# Editing an antibody Fv against a DUF2158 domain-containing protein

The target was a DUF2158 domain-containing protein from Alphaproteobacteria.

Target sequence: MNETPWHMAYVEESKPDTYAPGAIVTLVTDGPDMAVIDHCAACNMVTVCWFDQNGYNEQVLPVEVLIDI

Starting Fv, with heavy (HC) and light (LC) chains each numbered sequentially: VH: QVQLVQSGAEVKKPGSSVKVSCKASGGSVNFQYASWVRQAPGQGLEWMGWILIKYGLTNYAQKFQGRVIITADESSNTAYMELNSLKSEDTAVYYCAKLLRLYGTSEDDSDVFFFNIWGQGTMVTVSS VL: DIVLTQTPLSLPVSLGDQASISCRSSQSLLSKKGDNSLHWYLQKPGQSPKLLIYKASNRASGVPDRFSGSGSGTDFTLKISRVEAEDLGVYFCSQTFSIRSITFGAGTKLELK

In silico complex, binder last:
């Protein structure tokens, strides 16, 4: 009985990069479109901003929860 | 030699719930994203949702919104899928998979996701 | 939702034949940065799916070089240069262009004549 020779197929992981100021990002789960205004390379965080019905918002978020659009 | 090992087959009555587990083992395993995909007998693959384990963030397919709950325990490298209000149409094999986020190599490359490694599957049978 | 249409749904072959499987997307899967979020999986009878090709044309580690993927945007092709018995099963394309609504093609069954 023959087994498939490539049943262990996979891809190696990669490391996250960061987002430059001016990039437009959103949450991986969905959320507002946000502009990156700063980043902390040493801590893997970015500062994002956006406007909504409540006015100006600003947050520091981990790179991992963001995806660019 | 990374493996995803799922809990055993289940037989359930309509209206009940099921919770399937998926444990990553072997080597240096980092789930990061765990996803659930099901396959009814003789049918194709149907994505149910994923979880970004470190932050507990989830996305569910619209079809399952309100009935599926995906959770994880980062310390044990285990993901869970609970499906509520079971119907006979929920009879299927339920797979967990590692959804790999392959990060771009530069600002000129995009991140791409795909199902890297799959569990062996868990048969859930819903019958009266 | 992004619809993936696979053709043919059944592909009878003889061992040693070249096989070609098509996946057409209802919208472009090409990112602004030139990456296609279209992937191929093989499910052998009684087994879970296994990754074959990612990003339209990249073979996963350990996949034989007789498998090749091509295409961009809406039209994608998987080719097997010389079909072997271990290649029989159902091939699925899948898109992750929409990570919040991942979808699969209906599958193509590669089977012996």

All structures were predicted, and every binding outcome was computed from them rather than measured.

## HC Asn59Trp

HC Asn59, in CDR-H2, hydrogen-bonded to the backbone of target Val28 and lay against Thr29. With Asn59Trp in place, the antibody was predicted to bind better, and this mutant became the incumbent, the design on which further edits were made.

Tryptophan gave up the hydrogen bond but covered target Thr29 and Asp30. LC Arg100 gained a salt bridge to target Asp30, while HC Leu52 lost contact with target Val65. Broader packing and the new charge pair probably outweighed the losses.

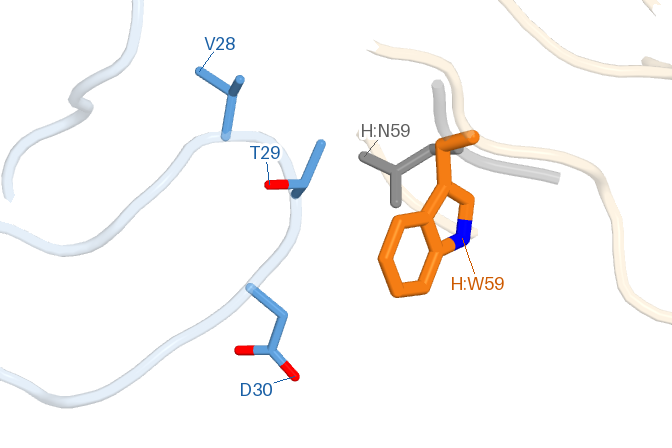
HC Asn59Trp beside target Val28, Thr29 and Asp30, with the old side chain gray, the new one orange and target residues blue. The close-ups each come from a single predicted structure, whose polar contacts are dashed; the discussion ignores those that don't recur across predictions.

## HC Asn116Gly

HC Asn116, in CDR-H3, contacted target Tyr10 and Val11 and hydrogen-bonded to the latter's backbone. When it became glycine, predicted binding stayed about level, and the incumbent was retained.

Glycine only grazed target Ala9. Elsewhere, HC Tyr103 reached target Val63 and HC Thr105 reached target Asp17, which may have compensated.

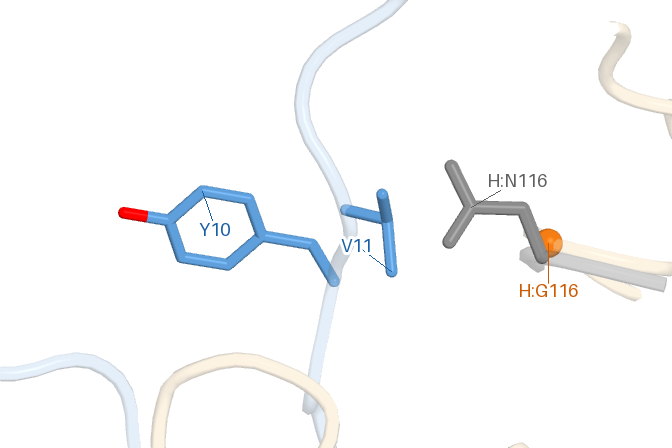
HC Asn116Gly with target Tyr10 and Val11.

## HC Arg101Tyr

HC Arg101, in CDR-H3, hydrogen-bonded to target Tyr19 and the backbones of Glu64 and Leu66. Once tyrosine was present, the antibody's modelled hold loosened greatly, and the edit was discarded.

Tyrosine kept the bonds to target Tyr19 and Leu66 and leaned on Ile67, but missed Glu64. A rigid ring with one hydroxyl probably could not replace a flexible guanidinium-tipped chain, which can engage several carbonyls at once.

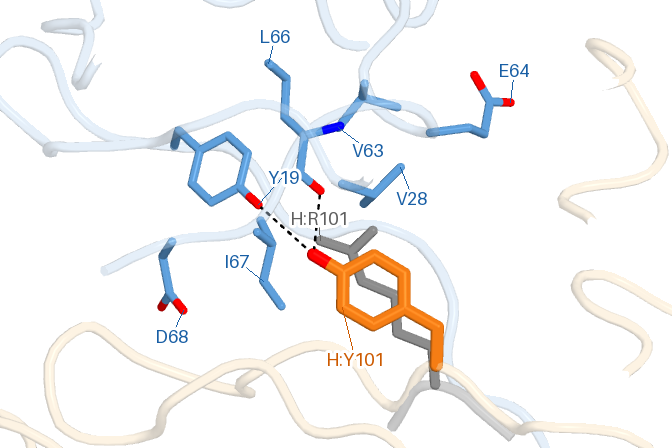
HC Arg101Tyr among target residues including Tyr19, Glu64, Leu66 and Ile67.

## HC Lys98Tyr

HC Lys98, in CDR-H3, rested against target Glu13 and formed a salt bridge with it. The Lys98Tyr mutant's computed binding paralleled that of the incumbent, so lysine stayed.

Tyrosine still lay against the glutamate and now hydrogen-bonded to it, suggesting that a neutral donor could stand in for the charge.

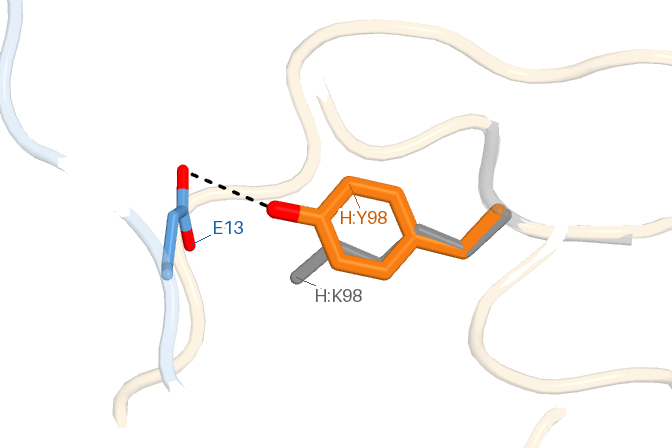
HC Lys98Tyr beside target Glu13.

## HC Ser110Thr

HC Ser110, in CDR-H3, had no consistent target contact. With Ser110Thr, the antibody was expected to bind much as before, and the edit was not kept.

Threonine merely brushed target Asp68, so its extra methyl group probably buried little surface.

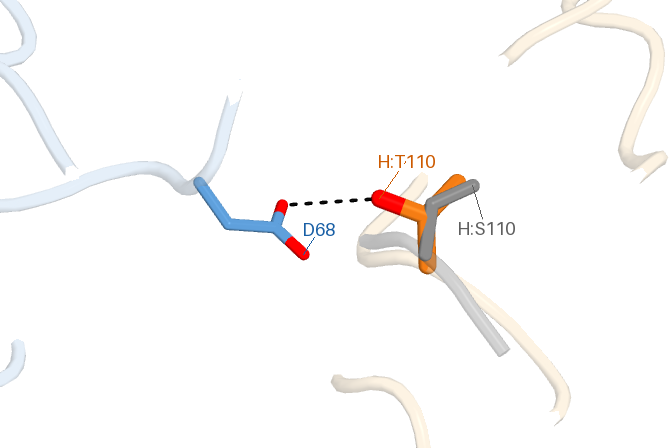
HC Ser110Thr near target Asp68.

## HC Tyr103Arg

HC Tyr103, in CDR-H3, lay along target Ser14, Lys15 and Pro16, with its backbone hydrogen-bonded to Ser14. The Tyr103Arg mutant showed weaker predicted binding than the incumbent and was dropped.

Arginine instead contacted target Asp17 and Tyr19, hydrogen-bonding to Tyr19 and the Asp17 backbone. These bonds apparently did not repay the loss of contact along Ser14 to Pro16.

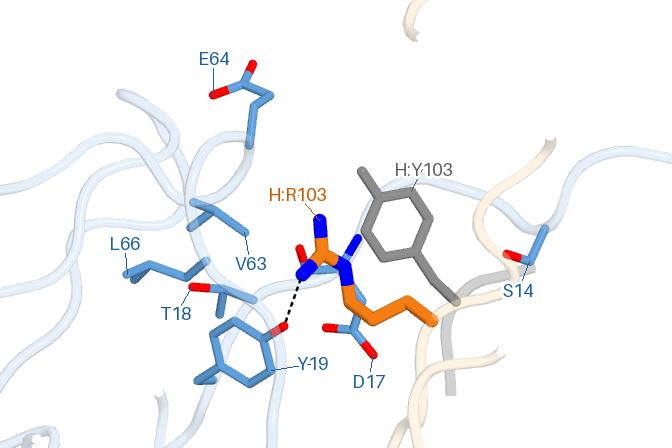
HC Tyr103Arg with target residues including Ser14, Asp17 and Tyr19.

## HC Tyr55Arg

HC Tyr55, in CDR-H2, covered target Pro62, Glu64 and Val65 and hydrogen-bonded to Glu64. With Tyr55Arg in place, the antibody was predicted to bind worse, so tyrosine remained.

Arginine touched the same residues and formed a salt bridge with target Glu64. The nonpolar proline and valine probably suited an aromatic ring better, even with a complementary charge nearby.

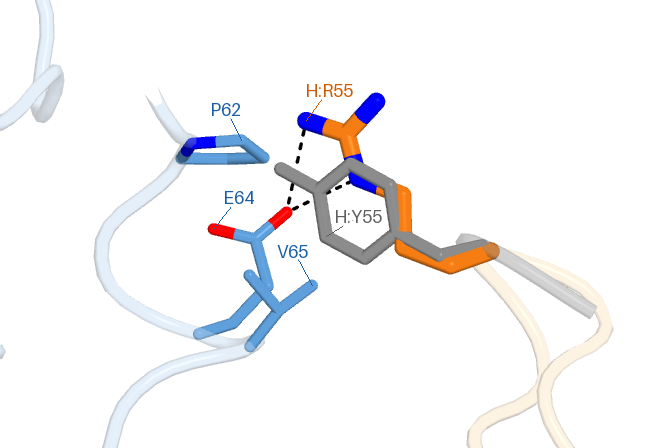
HC Tyr55Arg against target Pro62, Glu64 and Val65.

## LC Arg100Thr

LC Arg100, in CDR-L3, hydrogen-bonded to the backbones of target Leu27 and Val28, lay over Thr29 and Asp30, and paired with the charge of Asp30. When it became threonine, computed binding went down, and the incumbent stood.

Only a faint contact with target Val28 remained. Threonine was presumably too short to reach the backbone groups, and it could form no salt bridge.

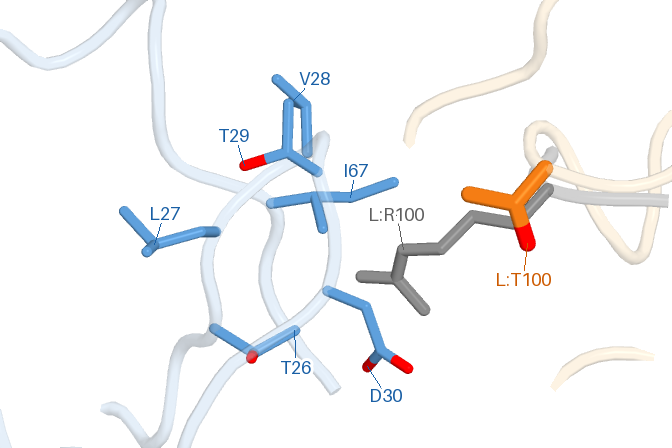
LC Arg100Thr with target Thr26 through Asp30 and Ile67.

## HC Asn30Asp

HC Asn30, in CDR-H1, made only marginal contact with target Glu13. With aspartate present, the modelled hold was essentially unchanged, and the edit was not adopted.

Aspartate put a negative charge near that glutamate. Water may have screened the repulsion at this peripheral position.

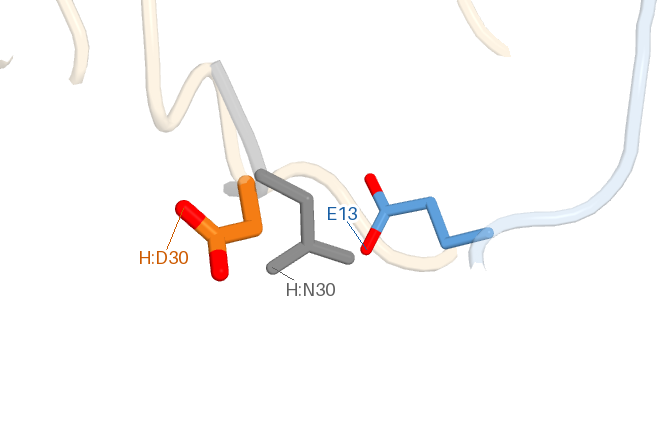
HC Asn30Asp near target Glu13.

## HC Asp111Trp

HC Asp111, in CDR-H3, scarcely reached target Tyr19. In predicted binding, the Asp111Trp mutant underperformed the incumbent, and it was set aside.

Tryptophan spread across target Asp17, Thr18, Tyr19 and Val63. These added contacts did not explain the decline; the bulky ring may have suited the loop's shape poorly.

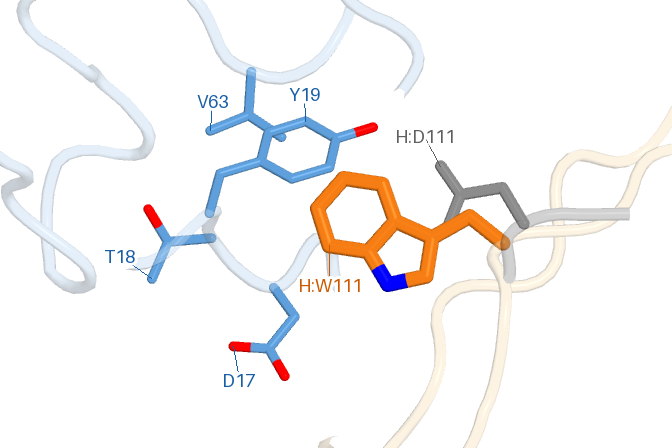
HC Asp111Trp with target Asp17, Thr18, Tyr19 and Val63.

## HC Tyr33Asp

HC Tyr33, in CDR-H1, lightly touched target Val28 and Glu64. With Tyr33Asp, the antibody was expected to bind far less avidly, and the edit was rejected.

Aspartate made no lasting target contact, but so small a loss hardly accounted for the result. The ring may have supported neighboring antibody loops, and a carboxylate may have been unfavorable near target Glu64.

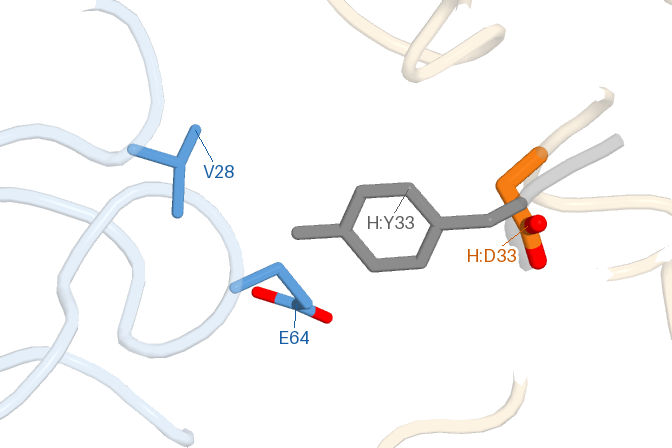
HC Tyr33Asp with target Val28 and Glu64.

## HC Leu100Gly

HC Leu100, in CDR-H3, sat against target Val11 and Glu13. The Leu100Gly mutant showed stronger predicted binding than the incumbent and replaced it, carrying HC Trp59 forward as well.

Glycine only skimmed target Glu13. However, HC Tyr33 gained a hydrogen bond to the backbone of target Glu64, and HC Leu52 met target Glu64 and Val65. Less bulk or greater backbone freedom probably let neighboring loops settle closer.

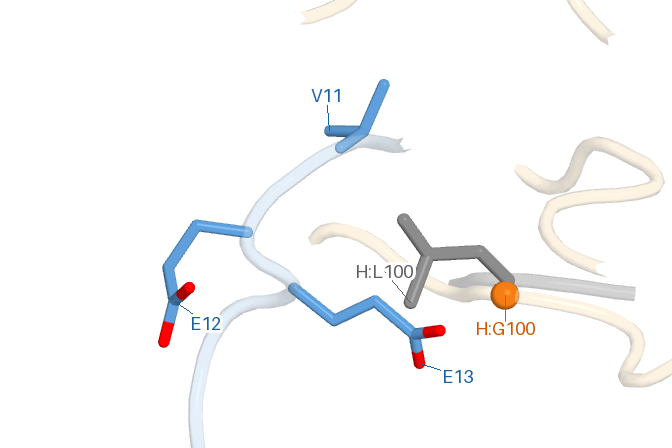
HC Leu100Gly beside target Val11, Glu12 and Glu13.

## HC Tyr103Leu

In the new incumbent, HC Tyr103 contacted target Ser14, Lys15, Pro16 and Val63, with its backbone still bonded to Ser14. With Tyr103Leu in place, the antibody was predicted to bind worse, so tyrosine was kept.

Leucine preserved the backbone bond and the Val63 contact but shifted toward target Asp17 and Tyr19. Like arginine, it gave up packing along Ser14 to Pro16, which suggested that this was the ring's main contribution.

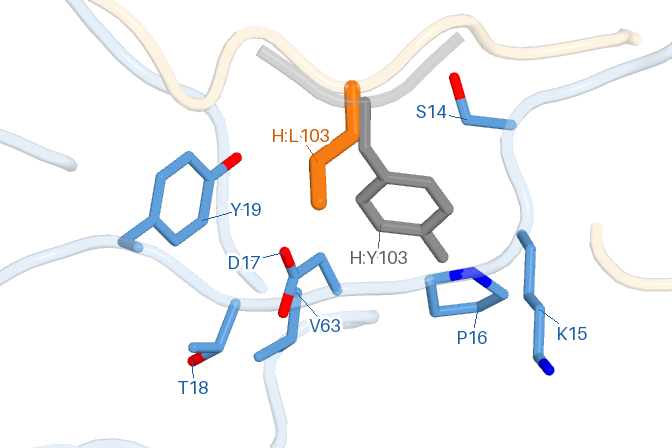
HC Tyr103Leu with target Ser14 through Tyr19 and Val63.

## HC Arg101Ala

HC Arg101 still linked target Tyr19 with the backbones of Glu64 and Leu66. When it was cut back to alanine, computed binding fell, and the incumbent was unchanged.

Those bonds vanished, replaced by a backbone-to-backbone bond with target Ser14. HC Tyr33 and HC Leu52 also lost their interactions with target Glu64, implying that arginine helped to position its neighbors.

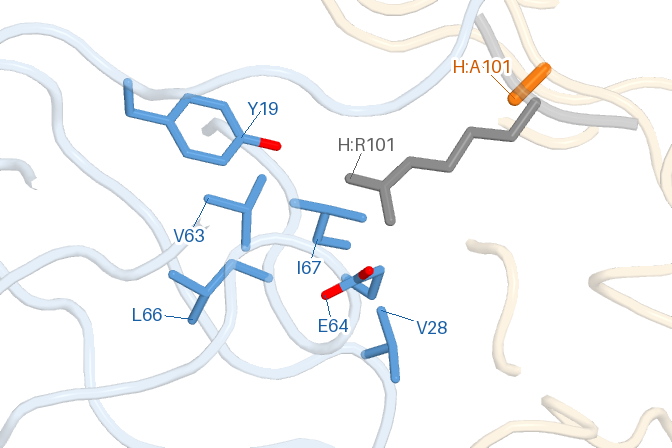
HC Arg101Ala with target residues including Tyr19, Glu64 and Leu66.

## HC Arg101Val

Valine was also substituted for HC Arg101, the partner of target Tyr19, Glu64 and Leu66. With it present, the modelled hold loosened, and arginine was retained.

Like alanine, valine bonded through its backbone to target Ser14, and HC Tyr33 and HC Leu52 again lost their interactions with target Glu64. Nonpolar bulk apparently could not substitute for arginine's reach and hydrogen bonds.

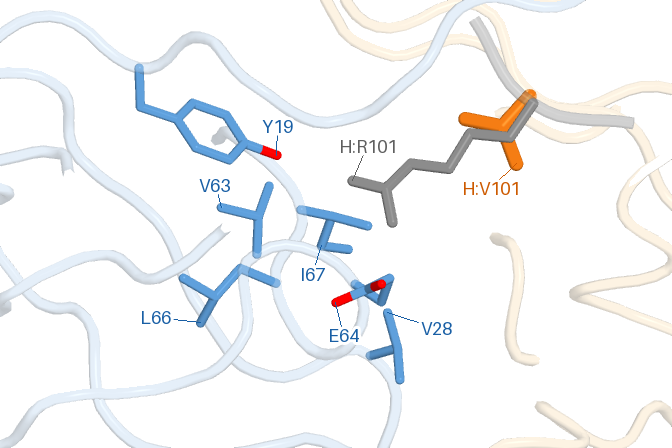
HC Arg101Val among target residues including Tyr19, Glu64 and Leu66.

## HC Asn59Trp with HC Leu100Gly

The best design overall combined HC Asn59Trp and HC Leu100Gly. It was predicted to bind better than the starting Fv, with moderate confidence in the modelled interface.

Final sequence: VH: QVQLVQSGAEVKKPGSSVKVSCKASGGSVNFQYASWVRQAPGQGLEWMGWILIKYGLTWYAQKFQGRVIITADESSNTAYMELNSLKSEDTAVYYCAKLGRLYGTSEDDSDVFFFNIWGQGTMVTVSS VL: DIVLTQTPLSLPVSLGDQASISCRSSQSLLSKKGDNSLHWYLQKPGQSPKLLIYKASNRASGVPDRFSGSGSGTDFTLKISRVEAEDLGVYFCSQTFSIRSITFGAGTKLELK

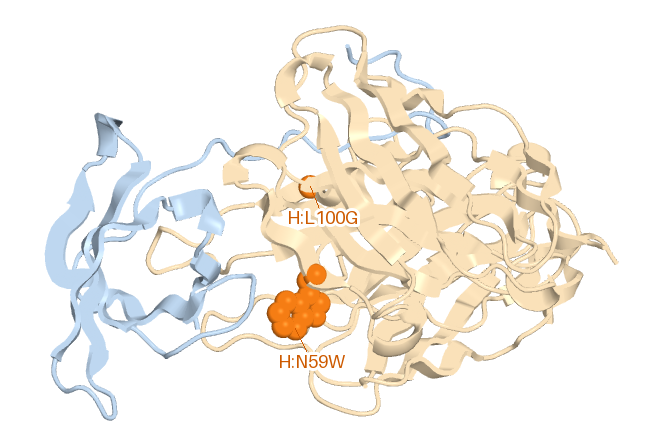
The final complex, with the target pale blue, the antibody pale orange and the side chains that differ from the start as orange spheres.

The predictions favored arginine at HC 101, bonding to target Tyr19 and the Glu64 and Leu66 backbones, and at LC 100, engaging target Leu27 to Asp30. They also favored aromatic rings: HC Tyr55 on target Pro62 and Val65, HC Trp59 on target Thr29 and Asp30, HC Tyr103 along target Ser14 to Pro16, and HC Tyr33 beside target Glu64. At HC 100, glycine was preferred to leucine. The LC framework surrounded target Trp6, but no edit tested its importance.

The edits tried at HC 30, 98, 110 and 116 made little predicted difference. The changes to avoid, on this evidence, were replacing either anchoring arginine, trading the rings at HC 55 or HC 103 for nonaromatic side chains, putting aspartate at HC 33, and putting tryptophan at HC 111.